# Reshaping a nanobody against HslJ

The target is heat-shock protein HslJ from Algimonas: MIGRVVGSLVLMVALGACQKAISHAANRPLATLAGTEWGPIQGGVDQFVAFKSEGEVVGSGGCNNFFGSFTQNGRLITFGPLASTKKACPPPIMDAERDFLQLLEQVRAVDATFKELTLYGEDNQVLTTLRRRDWD

The starting binder is a 119-residue nanobody: QVKLEESGGGLVQAGRSLRLSCAASEHIDSIDFMGWFRQAPGKERESVAVIDRDGIGTSYADSVKGRFTISRDNAKKTLYLQMNSLKPEDTAVYYCAAVDVAAGWEVSWGQGTQVTVSS

Computed backbone of the complex, before any changes:
Amino acid sequence: MIGRVVGSLVLMVALGACQKAISHAANRPLATLAGTEWGPIQGGVDQFVAFKSEGEVVGSGGCNNFFGSFTQNGRLITFGPLASTKKACPPPIMDAERDFLQLLEQVRAVDATFKELTLYGEDNQVLTTLRRRDWD
Amino acid sequence: QVKLEESGGGLVQAGRSLRLSCAASEHIDSIDFMGWFRQAPGKERESVAVIDRDGIGTSYADSVKGRFTISRDNAKKTLYLQMNSLKPEDTAVYYCAAVDVAAGWEVSWGQGTQVTVSS
Repeated sequence: MIGRVVGSLVLMVALGACQKAISHAANRPLATLAGTEWGPIQGGVDQFVAFKSEGEVVGSGGCNNFFGSFTQNGRLITFGPLASTKKACPPPIMDAERDFLQLLEQVRAVDATFKELTLYGEDNQVLTTLRRRDWD
Repeated sequence: QVKLEESGGGLVQAGRSLRLSCAASEHIDSIDFMGWFRQAPGKERESVAVIDRDGIGTSYADSVKGRFTISRDNAKKTLYLQMNSLKPEDTAVYYCAAVDVAAGWEVSWGQGTQVTVSS
């Protein structure tokens, strides 16, 4: 009874399906980026980008908040104009913020797992890898 | 949650101007960002212009720079888009958006106003 139930519970399908599911999930964009937030894995600067359901993007560059749009076609993505607030912070934070916002402007493609978002520029160069932060 | 209502759209000849308004149901002093987006037939919605709370931080799509001006009047609870030198490619439904960071970065949308630019 025990071994036959386990053996017949589609285990033959599980191995093949798991490999295909993992491969297809890794090669497909997430159905949408909407509803997800991403930030640097390490950093003394609180940066993040969040994708909203109607093509909006919001976040922080570390000192200032920002808002704008993104468009996505499969793995291809671009950010539209981003506005930011104009607070002044110490120069290292301002430099990190400028670099983060400039990095977003360079993005042309993404690759996302459930935990990591890799941002690519032109010619498929890796710009950065972010970690998901919105599932708590 | 703030409710937004756009007005001022219509049919206009190329080269002319329109001014869009977006009235908010509540005070917008605490609304960190507001913006205008547009959606042309068969295209995805795209940002046109965004503005921060104080009216100083602005950004525009390249296609409208120098022609469009975003502004906000917090006392009147209103966002504006002045659209000059209109082109047929500006034809779209225009949407107002507001972002409240303190409310969990929630984005509120209006229902849209049609702008049609004839050649």

The site on HslJ spans strands carrying hydrophobic F48, V58 and F67, polar N65 and S69, and charged K52 and E56, with loops contributing E54, P81 and A83 to T85. Numbering runs sequentially along each chain, without an antibody scheme.

Every structure and binding outcome here is computed rather than measured. Each design makes replacements in the parent sequence, meaning the best binder so far.

## Design 1: W105Y

True or false: W105Y makes the nanobody a weaker binder?

Prediction: True, it becomes weaker.

In the binder's CDR3 loop, W105 lies against target F48, V58, G59 and N65. Tyrosine keeps only the F48 contact and a backbone hydrogen bond to target K52, and the binder shifts. Its hydroxyl may suit this largely nonpolar patch poorly. The parent sequence stays.

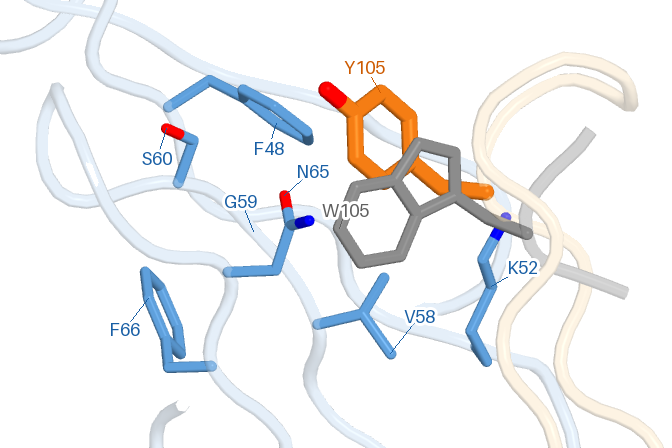
W105Y near target F48, V58 and N65, with the old side chain gray, the new one orange and target residues blue. Dashes in these pictures mark polar contacts in a single prediction; only those that persist from model to model count as bonds in the text.

## Design 2: S59W

What is the expected outcome of S59W relative to the parent sequence?

Prediction: Binding is likely impaired.

S59, in CDR2, hydrogen-bonds to the backbone of target L82 and touches A83. With tryptophan, the binder cannot be placed reliably, perhaps because so large a ring fits awkwardly beside this loop. Serine stays.

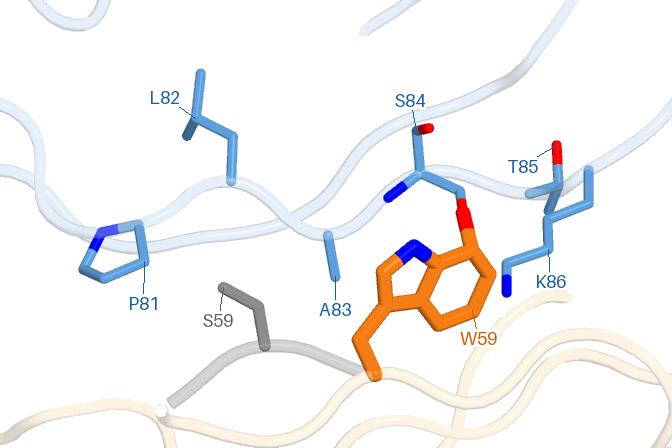
S59W beside the target stretch from P81 to K86.

## Design 3: D32E/T58A/G104D/W105F

Would one anticipate D32E/T58A/G104D/W105F binding less well than the parent sequence?

Prediction: No, one would anticipate better binding.

In CDR1, the longer E32 reaches target T85, where aspartate has no stable contact. F105 preserves most of tryptophan's contacts, including target F48, V58 and N65, using a ring without tyrosine's hydroxyl. Binder positions 58 and 104 hardly engage the target before or after. No replacement can be credited alone, and all four carry forward.

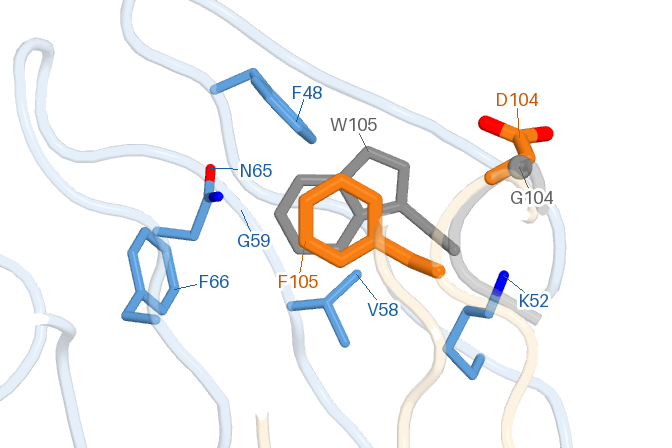
W105F and G104D near target F48, K52, V58 and N65.

## Design 4: F33Y/V50Y/S59L/F105V

Does F33Y/V50Y/S59L/F105V sacrifice binding strength?

Prediction: Yes, a great deal of it.

In the parent sequence, CDR1's F33 bridges target N65 to F67 and A83 to T85, while CDR2's V50 meets target F67 and A83. This design enlarges both, along with binder S59, and removes the F105 ring. No dependable complex emerges, so the cause is unresolved and the set is dropped.

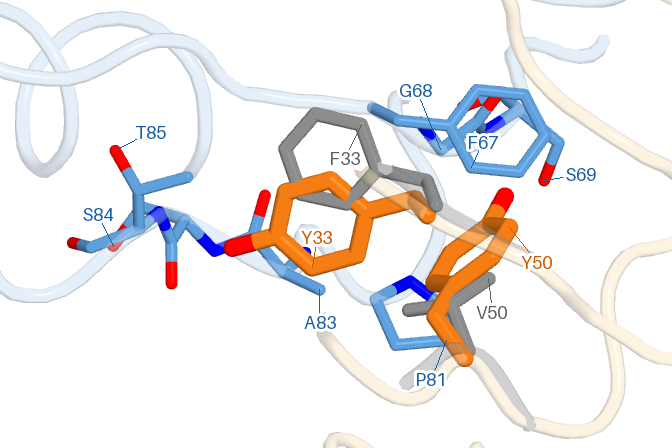
F33Y and V50Y, overlaid on the earlier pose, near target F67, S69 and A83.

## Design 5: A102S

True or false: A102S weakens binding to HslJ?

Prediction: False; binding barely shifts.

Neither alanine nor serine makes lasting contact from this CDR3 position, which probably explains why the added hydroxyl matters little. The parent sequence keeps alanine.

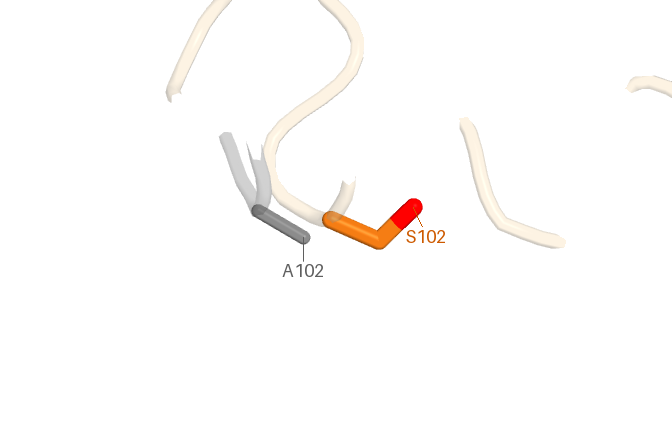
A102S, with the old binder overlaid on the new pose and no target residue near enough to draw.

## Design 6: E32Y

How is E32Y expected to compare with the parent sequence?

Prediction: It likely binds less well.

Binder E32 rests against target T85, whereas tyrosine finds no steady partner. The flexible glutamate may reach this loop more easily than a rigid ring. Although binder V50 gains a contact with target S84, the replacement is discarded.

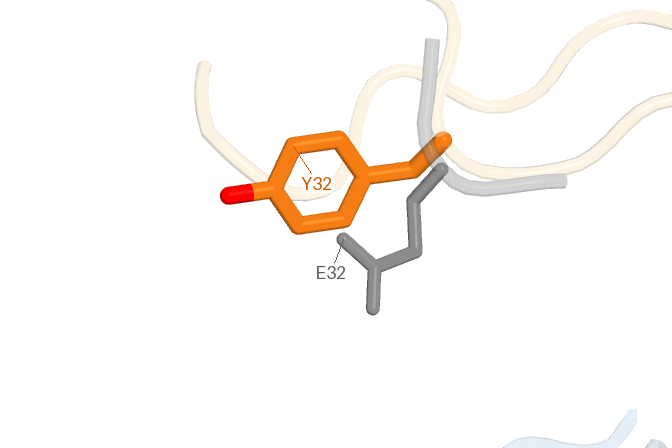
E32Y, with the old binder superimposed on the new pose and no target residue within drawing range.

## Design 7: A97K/V99D

Should we anticipate weaker binding from A97K/V99D?

Prediction: Yes, much weaker binding is anticipated.

In CDR3, V99 presses against target F67, and A97 grazes the same ring. The variant has no trustworthy pose. Burying charges beside an aromatic surface probably costs too much lost hydration, though neither replacement is tested alone. Both are dropped.

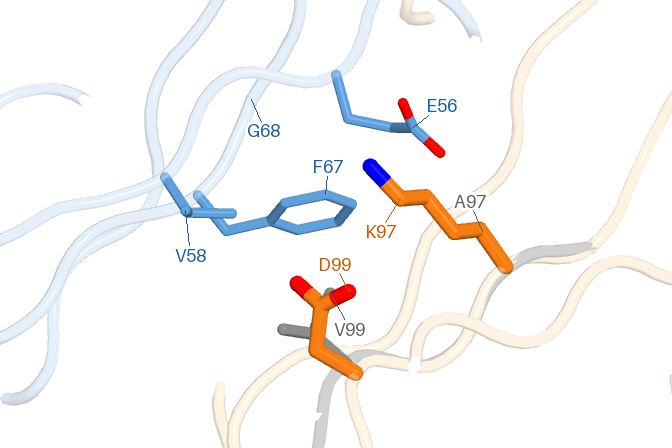
V99D and A97K, overlaid on the earlier pose, near target E56, V58 and F67.

## Design 8: A103S/V107I

Does A103S/V107I give up binding strength?

Prediction: Yes, strength is lost.

CDR3's V107 contacts target K52 and E56, and the larger isoleucine also reaches V58 and F67. Binder position 103 has no stable contact either way. The contacts do not explain the loss, and the parent sequence stands.

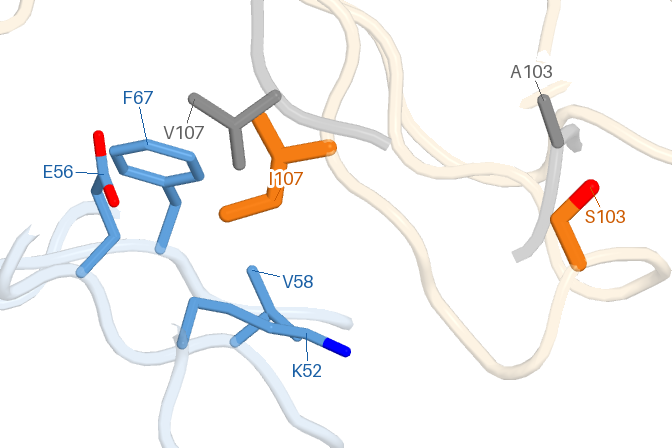
V107I and A103S, shown with target K52, E56, V58 and F67.

## Design 9: F33V/F105L

True or false: F33V/F105L makes a weaker binder?

Prediction: True, it becomes far weaker.

Of F33's broad footprint, valine retains only target N65. L105 still meets target F48 and V58 but loses N65. Smaller aliphatic side chains seem unable to cover the surface as the two rings do, though their shares of the loss are unknown. Both phenylalanines stay.

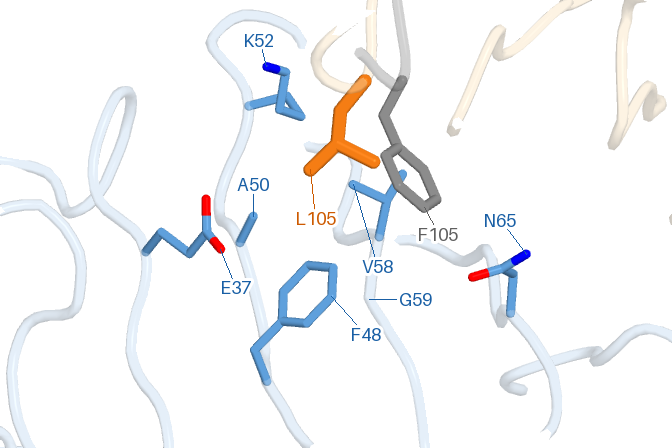
F105L near target F48, K52, V58 and N65.

## Design 10: V50E/D52T

What outcome is expected for V50E/D52T?

Prediction: Binding likely improves on the parent sequence.

Both positions lie in CDR2. E50 keeps valine's contact with target F67 and trades A83 for G68 and P81. T52 settles against target T85, which aspartate only brushes. A neutral threonine may suit that loop better, but the result belongs to the pair, and both carry forward.

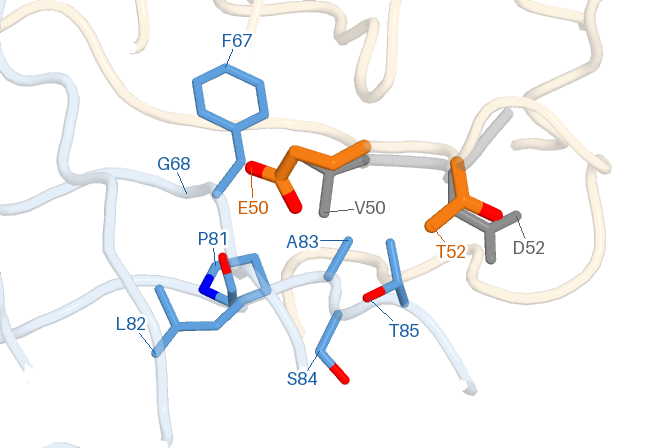
V50E and D52T near target F67, P81 and T85.

## Design 11: E50V/V107T

Would one expect E50V/V107T to bind less well than the parent sequence?

Prediction: No, better binding is expected.

Restored V50 offers a nonpolar surface to target F67, L82 and A83. T107 is about valine's size and, while losing contact with target K52, adds a hydrogen bond to E56. Framework R45 also gains a salt bridge to target E54, although binder W109 loses its hydrogen bond to target E56 and binder T52 loosens from target T85. Either replacement could drive the gain, and both are kept.

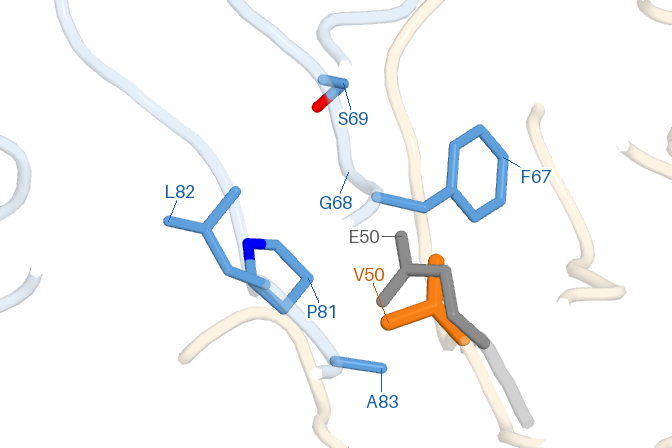
E50V beside target F67, L82 and A83.

## Design 12: D29S/T52D/D104G/T107I

Does D29S/T52D/D104G/T107I cost binding strength?

Prediction: Yes, the cost is large.

I107 touches more of the target but cannot make threonine's hydrogen bond to target E56. Binder D52 meets target T85 and K87, while binder positions 29 and 104 remain peripheral. The whole nanobody shifts, pulling its E32 off target T85 and its F33 off target A83 and S84. These losses may outweigh the new CDR2 contacts. Nothing carries forward.

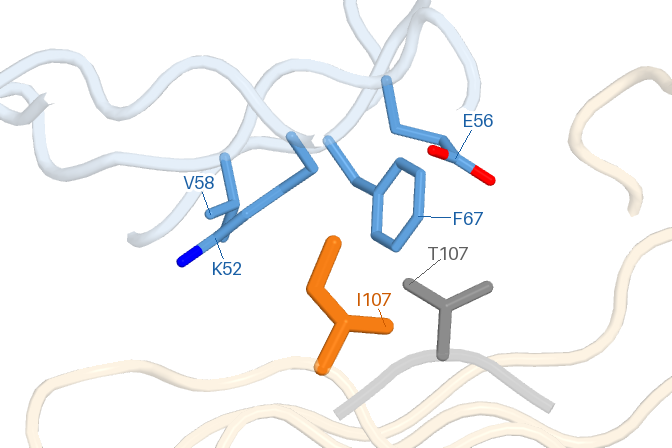
T107I among target K52, E56, V58 and F67.

## Design 13: F33Y/T52H

True or false: F33Y/T52H weakens the nanobody's hold on HslJ?

Prediction: True, and by a wide margin.

Binder F33 and, more loosely, T52 both face target A83 to T85. Adding a hydroxyl to one and a ring to the other may crowd this loop, but there is no reliable pose to confirm that. The parent sequence is unchanged.

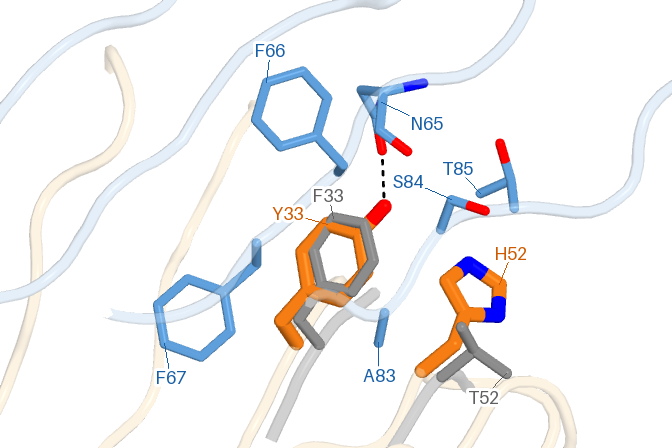
F33Y and T52H near target N65 to F67 and A83 to T85.

## Design 14: V50Y/S59W

How should V50Y/S59W fare against the parent sequence?

Prediction: Binding is likely much impaired.

Y50 keeps valine's contacts with target F67 and A83 and adds hydrogen bonds to target S69, but framework S47 loses its backbone bond to that residue. W59 touches target A83 and S84 while giving up serine's bond to the L82 backbone. The bulky pair may displace better interactions than it creates, and it is dropped.

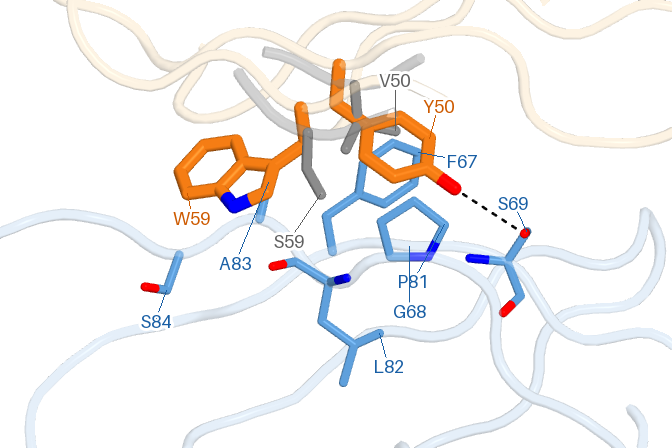
V50Y and S59W near target F67, S69 and P81 to S84.

## Design 15: G57P

Would one anticipate poorer binding with G57P?

Prediction: No, stronger binding is anticipated.

G57 only skims target A83, and proline has no steady contact. Nearby, binder A58 and S59 settle onto target A83, and binder V99 reaches target V58, though the binder loses hydrogen bonds from S47 and S59. Proline may stiffen CDR2 in a useful shape, but the contacts alone do not settle why it helps. It joins the parent sequence.

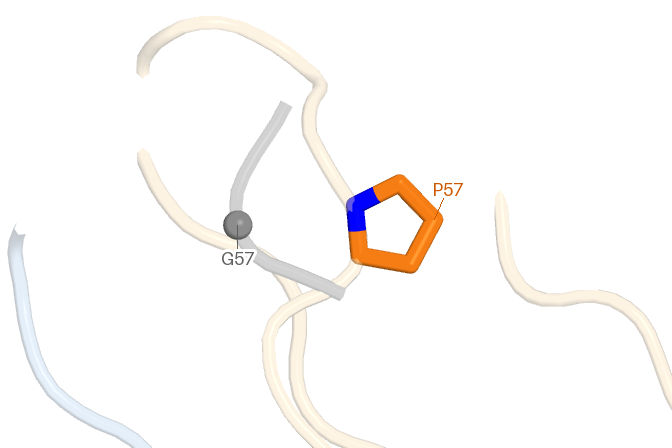
G57P, with the old binder overlaid on the new pose and no target residue close enough to show.

## Design 16: F105E

Is binding strength sacrificed with F105E?

Prediction: Yes, severely.

Glutamate preserves the backbone hydrogen bond to target K52 but loses the ring's contacts with F48, V58, G59 and N65. Binder R45 also loses its salt bridge. A carboxylate appears ill suited to this hydrophobic patch, and phenylalanine stays.

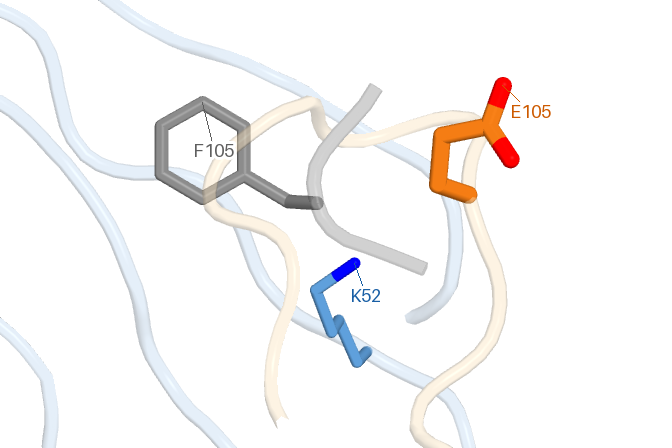
F105E beside target K52, with the old binder overlaid on the new pose.

## Design 17: T52D/R53K/D104S/T107V

True or false: T52D/R53K/D104S/T107V yields a weaker binder?

Prediction: True, a far weaker one.

V107 still touches target E56 but lacks threonine's hydrogen bond, and D52 only grazes target T85, where threonine sits closely. Binder positions 53 and 104 make little or no contact either way. As in design 12, losing both threonines and D104 accompanies a large drop, without isolating a cause. The set is discarded.

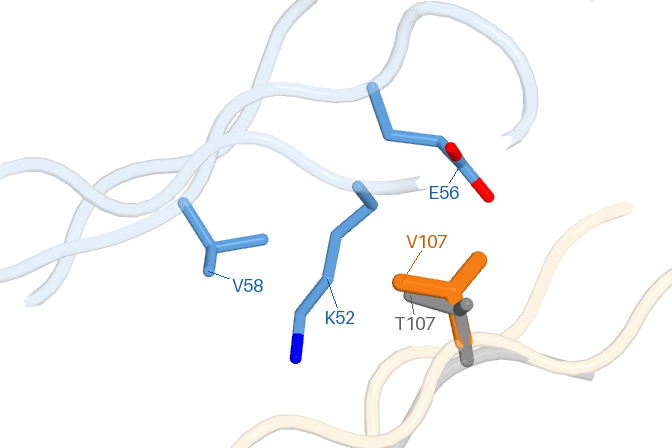
T107V near target K52, E56 and V58.

## Design 18: F33L/V99W

What is the expected effect of F33L/V99W?

Prediction: Binding likely falls far below that of the parent sequence.

Leucine removes the ring bridging the target's strand and loop, while tryptophan adds bulk where V99 already meets target V58 and F67. Lost coverage and crowding are both plausible, but no convincing complex is available to tell. Neither replacement is kept.

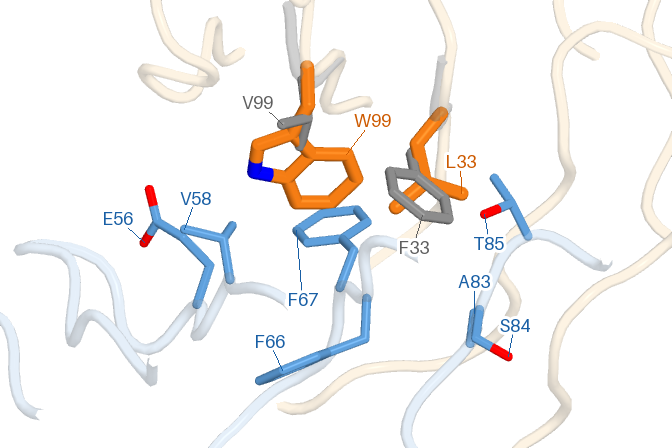
F33L and V99W, overlaid on the earlier pose, near target V58, F67 and A83 to T85.

## The resulting nanobody

Design 15 is the best overall: QVKLEESGGGLVQAGRSLRLSCAASEHIDSIEFMGWFRQAPGKERESVAVITRDGIPASYADSVKGRFTISRDNAKKTLYLQMNSLKPEDTAVYYCAAVDVAADFETSWGQGTQVTVSS

It carries D32E/D52T/G57P/T58A/G104D/W105F/V107T, with position 50 back at valine. Its predicted binding is far better than the starting binder's, and its interface is modelled with confidence.

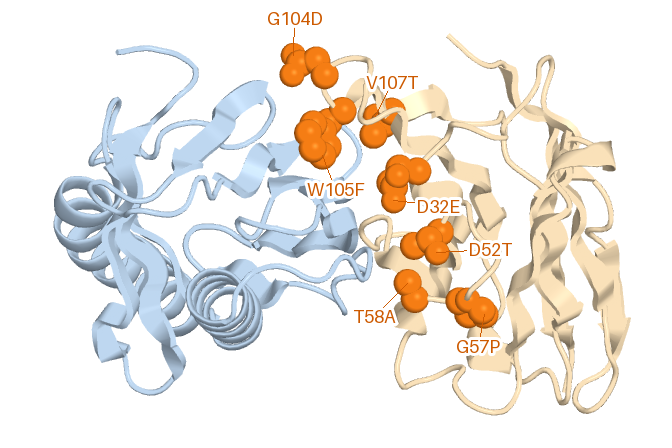
The final complex, with the target pale blue, the binder pale orange and side chains that differ from the start as orange spheres.

## What HslJ wants from a binder

The predictions favor two phenylalanines at the heart of the interface: binder F33 across target N65 to F67 and A83 to T85, and binder F105 over target F48, V58, G59 and N65. Compact valines at binder positions 50 and 99 flank target F67, although glutamate at 50 also appears in an improved design.

Around this core, they favor polar partners: binder T107 and W109 hydrogen-bonding to target E56, binder R45 pairing with target E54, and binder E32 and T52 against target T85. Support for E32 and the threonines comes largely from combined replacements. In CDR2, proline at 57 and a small serine at 59 fare best.

The predictions argue against tyrosine or glutamate at binder position 105, tyrosine at 32 and tryptophan at 59. They also disfavor combinations that replace F33, put tyrosine at 50 or isoleucine at 107, or bring charge or bulk to 99. A larger side chain that touches more of HslJ does not necessarily improve predicted binding.